The starting design is a helical minibinder of 74 residues, modeled against a bacterial DUF3303 domain-containing protein.

Target sequence: MLFVAEYDLRWEDVDNAIAKRLEWSEHMPEGFRFIGEYIWPDHEPAFRGVAIFEADSVEAVNSFVLHYGSTLRMRVHPASDVLSAIASTTGQRVPSKPMHTRRSQKRKKPSS

Starting design: DRAVENGSDFLMTFMDLAEIMGELGHPDLGRVVDRVRGLKRTLERRYAGNPDFEEFKRSPEYQEAREAFLRAAS

Modelled complex:
Amino acid sequence: MLFVAEYDLRWEDVDNAIAKRLEWSEHMPEGFRFIGEYIWPDHEPAFRGVAIFEADSVEAVNSFVLHYGSTLRMRVHPASDVLSAIASTTGQRVPSKPMHTRRSQKRKKPSS
Amino acid sequence: DRAVENGSDFLMTFMDLAEIMGELGHPDLGRVVDRVRGLKRTLERRYAGNPDFEEFKRSPEYQEAREAFLRAAS
């Protein structure tokens, strides 16, 4: 199931947030996978960001939120990919993910 | 190696942030540049000798992002 987490980050929390994210990389549960992470500067708070991810269970979603605790104020929403939503409505499968990367379309890995 | 991939993606995200801040002339760019450098050192230490991390560092995507980061940091 697809989710969007949106969050705010203050400067005083940046080093803790970096440390938390590095820990998450090592301990990410098998039922959790990032689709994309985006951070941009904002006047107040220092940064805003979104993480788009898939999770197989509510426990995986909760573990992500609780991992950061008070370091990030996250709001998590269930989401649908627009092309997948169109395919479900029309009964047609959308053949490709809308991956827009600098890696020039290496579709993720050549092997699974 | 999920940990290496997820850590490498995080580094790329932060380098992209620094690039954007450089393009904007953002006053806090130097603080972000310092964190990108620290993060890079941490990953190099943590994944020293890891073949997936060495492959990541040789990738065109990383090399392009690193060049853009260095321009922003200069």

All structures and outcomes here are computed rather than measured, so read every effect on binding as a prediction.

The binder rests its first two helices on the target. Helix 1 runs from Arg2, which hydrogen bonds to the target backbone, through Phe10 and Phe14 on target Ile18, to Leu17 and Met21 on a hydrophobic strand surface formed by target Ile39, Trp40, Pro41 and Phe47. The binder's following loop and helix 2 gather Asp28, Arg31 and Val32 around target Trp11. Further along, binder Arg35 forms a salt bridge with target Asp15, and binder Tyr47 hydrogen bonds to target Glu26.

Each mutant is made from the best design so far, called the template, and compared with it. Mutations always refer to the binder.

## Mutant 1: p.Ile20Leu

Ile20, in helix 1, has no stable contact with the target. Swapped into the template, p.Ile20Leu greatly boosts predicted binding. Leu20 lies against target Trp40 and Pro41. Elsewhere, binder Glu61 reaches target Lys106, while binder Thr13 leaves target Ile39. Leucine branches further from the backbone than isoleucine and is more at home in a helix, which may help it meet these rings. The mutation is carried forward.

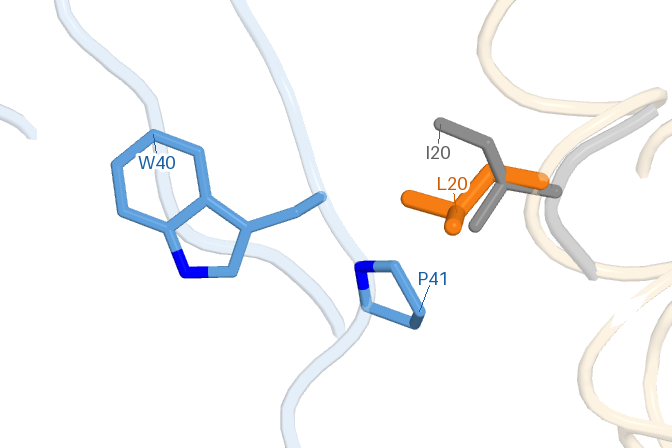
Close-up of p.Ile20Leu, with the old side chain in gray, the new one in orange, and target Trp40 and Pro41 in blue. Here and below, any dashes link polar atoms that lie close in one sampled model; the description keeps to bonds found in a majority of the models.

## Mutant 2: p.Arg2Lys + p.Val32Ile

In the template, Arg2 of helix 1 hydrogen bonds to the backbone of target Met28 and Phe32 and leans on that methionine. Val32 of helix 2 sits against target Trp11 and Phe47. For this variant, the predicted strength of binding shrinks sharply.

Ile32 keeps valine's partners, but Lys2 only grazes target Phe32. Lysine probably cannot replace arginine's guanidinium group, which can donate to several backbone carbonyls at once, though the bulk of Ile32 may also contribute. Neither mutation is kept.

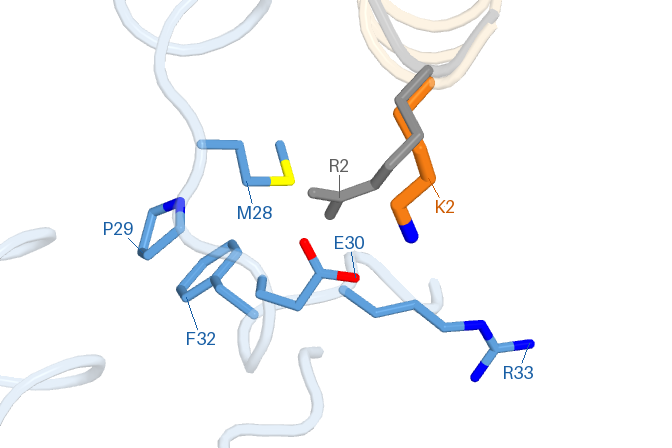
The p.Arg2Lys site beside target Met28, Pro29, Glu30, Phe32 and Arg33.

## Mutant 3: p.Gly38Ala

Gly38 lies in helix 2 and makes no lasting target contact. With p.Gly38Ala in place, the target is predicted to be engaged far worse than by the template. Ala38 finds no partner either, and binder Glu61 loses its contact with target Lys106. Alanine usually favors a helix, and the contacts do not explain so large a loss. Glycine stays.

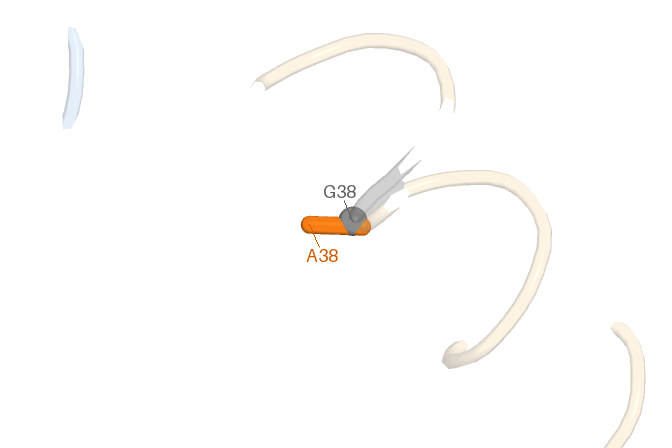
The p.Gly38Ala site, with no target residue near enough to draw.

## Mutant 4: p.Val32Tyr

Val32 places a compact side chain from helix 2 against target Trp11 and Phe47. With p.Val32Tyr, predicted binding suffers heavily. The mutant cannot be placed reliably on the target, so its contacts are unknown. A plausible reading is that a phenol ring is too large for the space beside those aromatics. The template keeps valine.

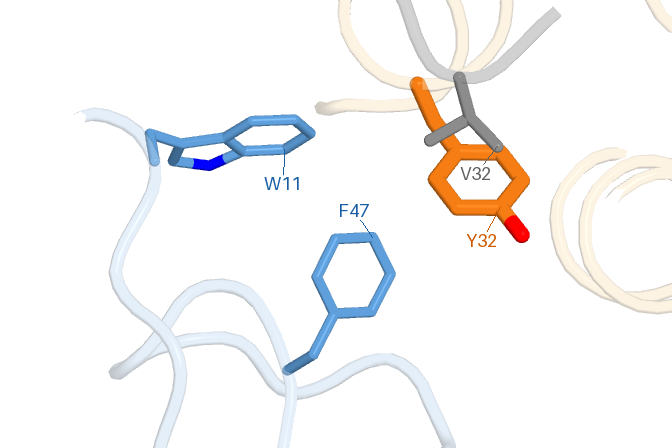
The p.Val32Tyr site with target Trp11 and Phe47.

## Mutant 5: p.Leu17Ser + p.Leu39Lys

Leu17 in helix 1 covers target Ile39, Trp40 and Phe47, while Leu39 in helix 2 meets target Leu22. Introduced into the template, the pair severely impairs modeled binding. No dependable arrangement of the complex emerges. Both mutations put polar groups where leucine met a hydrophobic surface, so either could be responsible. Both are dropped.

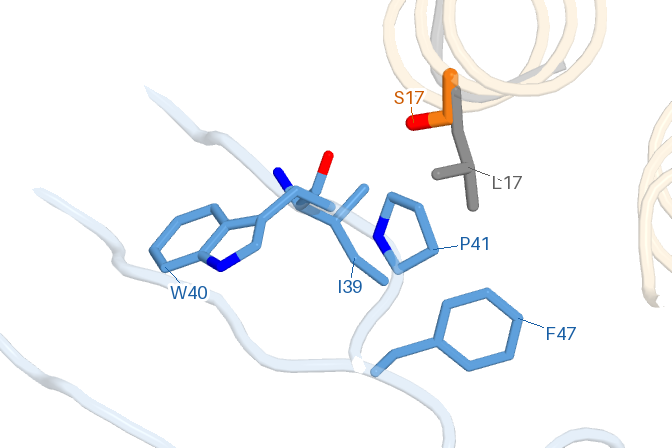
The p.Leu17Ser site, with the mutant laid onto the template's pose, near target Ile39, Trp40, Pro41 and Phe47.

## Mutant 6: p.Asn6Gln + p.Asp28Val

Asn6 in helix 1 hydrogen bonds through its backbone to target Arg21 and touches target Ser25 and Met28. Asp28, in the binder's loop, rests on target Trp11 and hydrogen bonds to it. For this mutant, computed binding strength falls steeply.

Its position on the target is too uncertain to read contacts from. Glutamine may be too long for its site, and valine's side chain cannot hydrogen bond, but the effects are not separated. The template is unchanged.

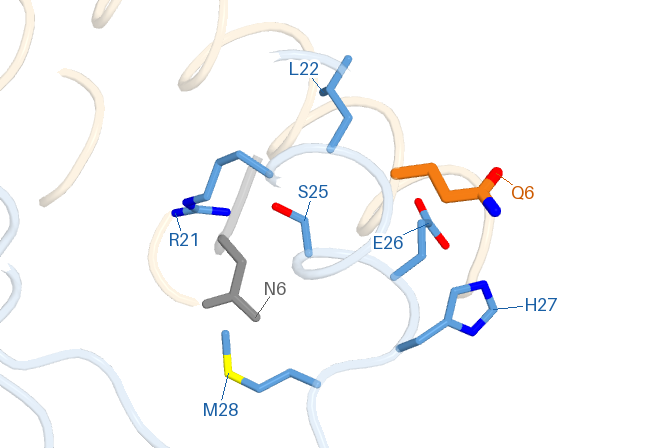
The p.Asn6Gln site, with the mutant overlaid on the template's pose, near target Arg21, Ser25 and Met28.

## Mutant 7: p.Gly7Ser

Gly7 in helix 1 only brushes target Ser25. With p.Gly7Ser in place, the target is expected to be engaged better than by the template. Ser7 hydrogen bonds to target Ser25 through both backbone and side chain. A small hydroxyl group seems to bridge the gap to a polar partner without crowding it. The mutation joins p.Ile20Leu in the template.

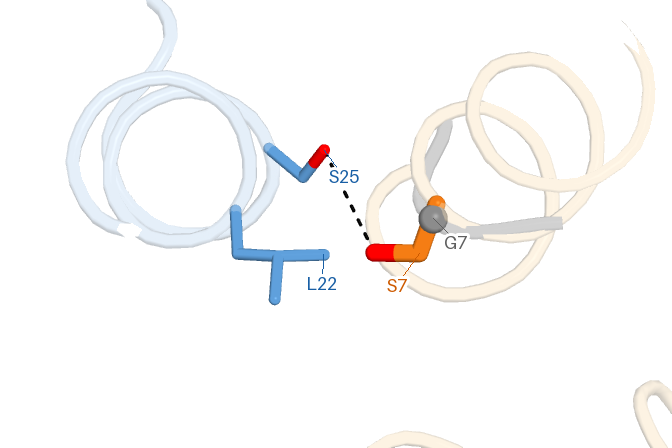
The p.Gly7Ser site facing target Leu22 and Ser25.

## Mutant 8: p.Asn6Ser + p.Glu67Ala

Asn6 sits against target Ser25 and Met28, with its backbone hydrogen bonded to target Arg21. Binder Glu67, in helix 4, has no regular target partner. With this pair, predicted binding improves.

Ser6 preserves asparagine's contacts and adds side-chain hydrogen bonds to target Arg21 and Ser25, although binder Phe10 loses touch with target Leu22. Ala67 stays out of the interface. The added bonds offer a likely explanation, but neither mutation is tested alone, and alanine could help by stabilizing its helix. Both are carried forward.

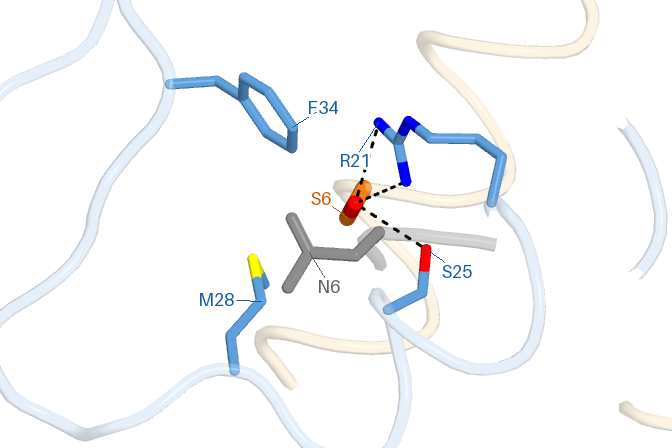
The p.Asn6Ser site among target Arg21, Ser25, Met28 and Phe34.

## Mutant 9: p.Glu5Gln

Glu5 in helix 1 has no persistent target contact. Swapped into the template, p.Glu5Gln does not appreciably alter predicted binding. The binder shifts on the target, yet Gln5 gains no partner, suggesting that this charge matters little. The mutation is not kept.

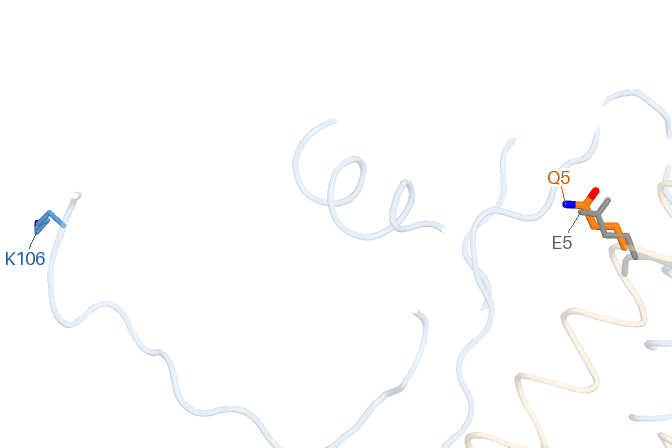
The p.Glu5Gln site with target Lys106.

## Mutant 10: p.Glu61Asp

In the current template, Glu61 of helix 4 just skims target Arg103. For the p.Glu61Asp variant, modeled binding strength persists at about the same level. The shorter Asp61 lies against target Arg107, apparently exchanging one peripheral contact for another. Glutamate is retained.

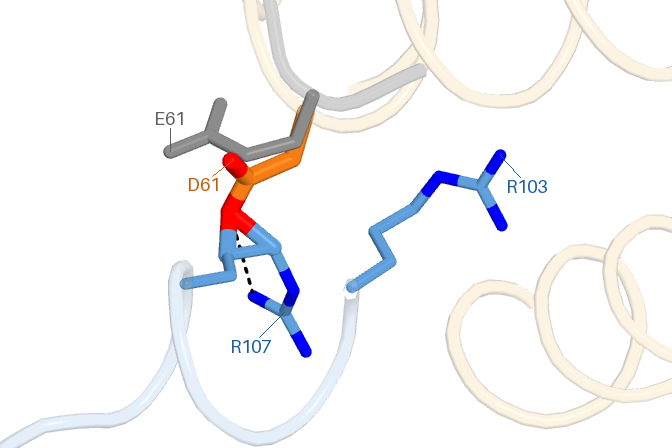
The p.Glu61Asp site with target Arg103 and Arg107.

## Mutant 11: p.Ser7His + p.Leu17Ala

Both positions are in helix 1, where Ser7 hydrogen bonds to target Ser25 and Leu17 covers target Ile39, Trp40 and Phe47. With these mutations in place, the target is predicted to be engaged worse than by the template.

His7 hydrogen bonds to the backbone of target Leu22 and touches target Leu22, Ser25 and Glu26, while Ala17 reaches only target Ile39. Other binder residues adjust: Phe10 regains target Leu22, and Thr13 meets target Ile39 and bonds to the backbone of target Glu37. However, binder Ser6 leaves target Met28, and binder Tyr47 loses its bond to target Glu26. The gains probably fail to repay the lost hydrophobic cover and hydrogen bonds, though each mutation's share is unknown. Neither is adopted.

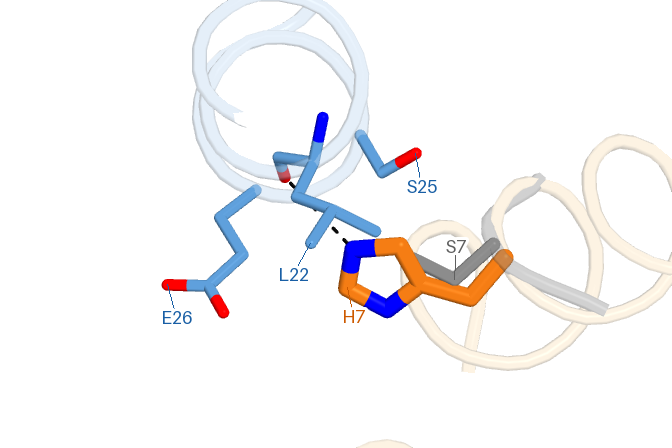
The p.Ser7His site beside target Leu22, Ser25 and Glu26.

## Mutant 12: p.Leu24Ile

Leu24, late in helix 1, makes glancing contact with target Pro41. As for p.Leu24Ile, predicted binding is essentially unaffected. Ile24 touches the proline just as lightly, so branching seems unimportant at this edge. Leucine stays.

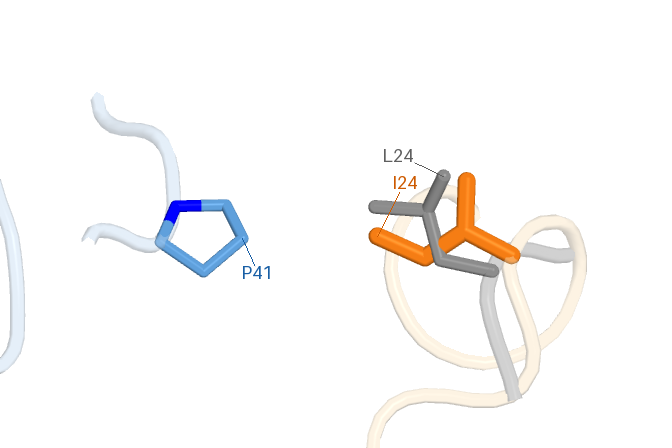
The p.Leu24Ile site next to target Pro41.

## Mutant 13: p.Glu64Ala

Glu64 in helix 4 has no consistent contact with the target. Placed in the template, p.Glu64Ala leaves computed binding much as it was. Ala64 also lacks a partner. Binder Thr13 and Phe14 settle against target Ile39, apparently without net benefit, and the mutation is left out.

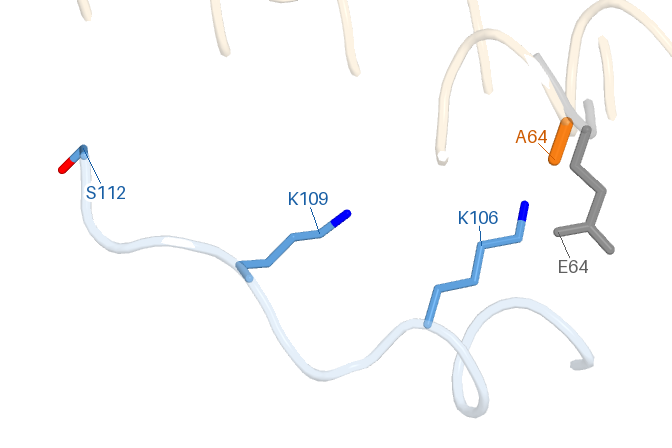
The p.Glu64Ala site with target Lys106, Lys109 and Ser112.

## Mutant 14: p.Asp16Tyr

Asp16 in helix 1 forms a salt bridge with target Arg107. For the p.Asp16Tyr variant, the expected strength of binding holds about level. Tyr16 gives up the bridge and rests against target Lys106. The new packing may offset the loss, or the bridge may be worth little. The template keeps aspartate.

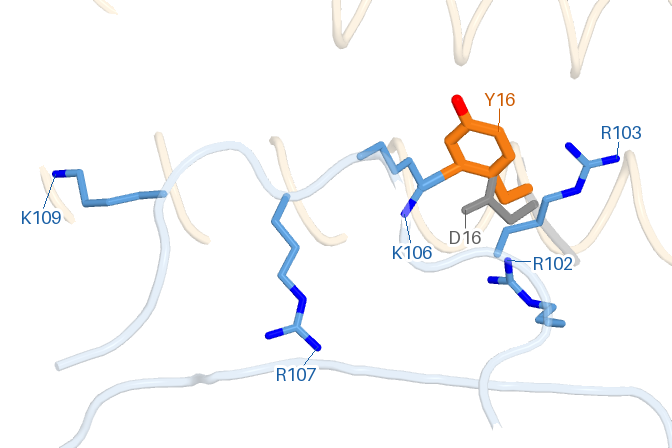
The p.Asp16Tyr site with nearby target residues, including Lys106 and Arg107.

## Mutant 15: p.Glu5His

Binder Glu5 neighbors the interface in helix 1 without a stable contact of its own. With p.Glu5His in place, the target is predicted to be engaged about as well as by the template. His5 likewise stays free of the target, which, together with the glutamine result, suggests a tolerant position. Glutamate remains.

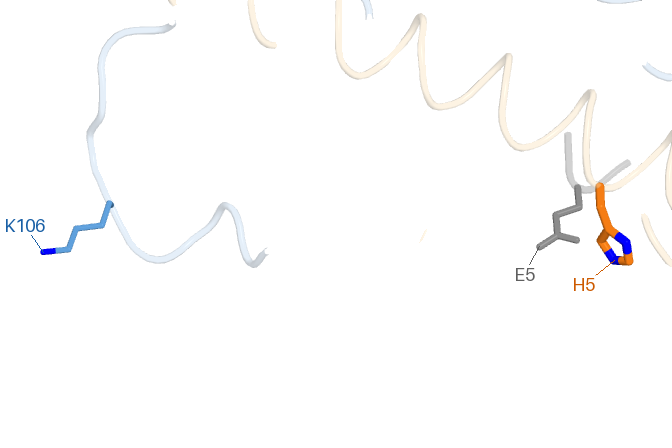
The p.Glu5His site with target Lys106.

## Mutant 16: p.Arg46Lys

Arg46 in helix 2 lightly touches target Leu22, Glu23 and Glu26. In the case of p.Arg46Lys, modeled binding is little affected. Lys46 lies against target Glu26 and forms a salt bridge with it. The attraction may do little more than repay the cost of displacing water from the charges. The mutation is not carried forward.

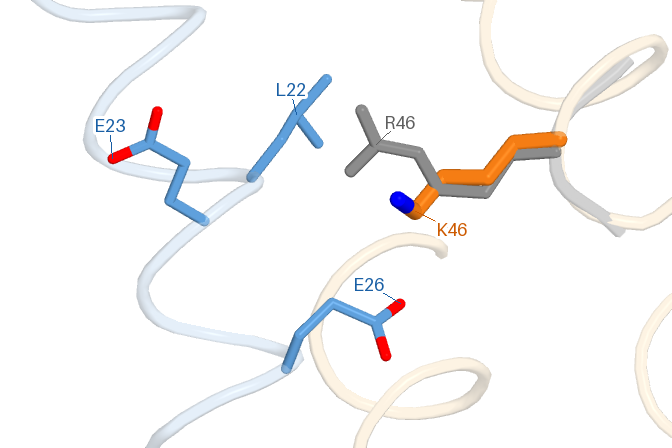
The p.Arg46Lys site facing target Leu22, Glu23 and Glu26.

## Mutant 17: p.Glu19Asn

Glu19 in helix 1 makes no sustained target contact. Swapped into the template, p.Glu19Asn does not noticeably change predicted binding. The binder's placement shifts, but Asn19 also goes without a partner, which probably accounts for the tolerance. The template stands.

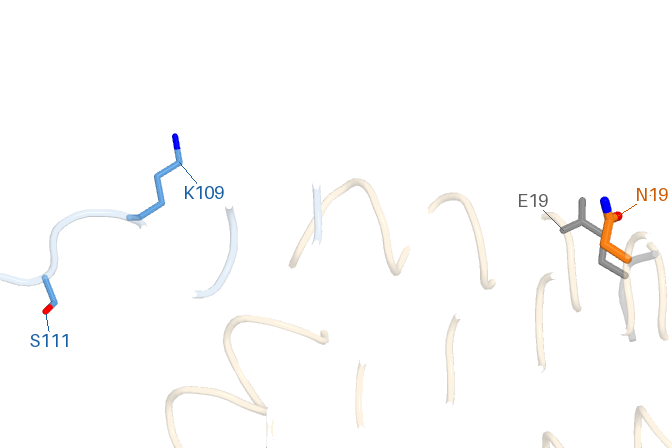
The p.Glu19Asn site with target Lys109 and Ser111.

## The resulting design

The best design overall is mutant 8, which carries p.Asn6Ser + p.Gly7Ser + p.Ile20Leu + p.Glu67Ala. It is predicted to bind far better than the starting design, and its interface is modeled with confidence.

Final sequence: DRAVESSSDFLMTFMDLAELMGELGHPDLGRVVDRVRGLKRTLERRYAGNPDFEEFKRSPEYQEARAAFLRAAS

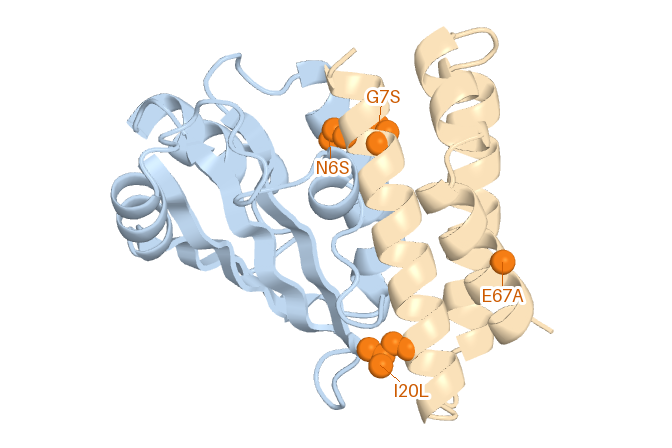
The whole final complex, with the target in pale blue, the binder in pale orange, and side chains that differ from the start as orange spheres.

## What the target wants

The predictions favor a closely fitted hydrophobic face. Binder Phe10 and Phe14 cover target Ile18, binder Leu17 and Met21 cover the strand surface around target Phe47, and binder Leu39 and Leu43 meet target Leu22. A compact valine suits binder position 32, beside target Trp11. Leucine is strongly preferred to isoleucine at binder position 20, although its contacts with target Trp40 and Pro41 are not a steady feature of the final model.

At the start of helix 1, the models favor Arg2 for bonding to the target backbone and small hydroxyl side chains near target Arg21 and Ser25. The evidence is direct for binder Ser7, while Ser6 is supported only together with Ala67. Binder Asp28, Arg35 and Tyr47 supply polar contacts to target Trp11, Asp15 and Glu26 respectively, but none is tested alone.

The predictions argue against tyrosine at binder position 32 and, for unclear reasons, alanine at 38. Paired mutations also advise caution with small or polar replacements for the binder's leucines at 17 and 39, and with replacing its Arg2 or Asp28. The substitutions tried at binder positions 5, 16, 19, 24, 46, 61 and 64 leave predicted binding about the same, even when a salt bridge is gained or lost, so hydrophobic fit and short hydrogen-bonding side chains appear to offer more than charge pairs at the rim.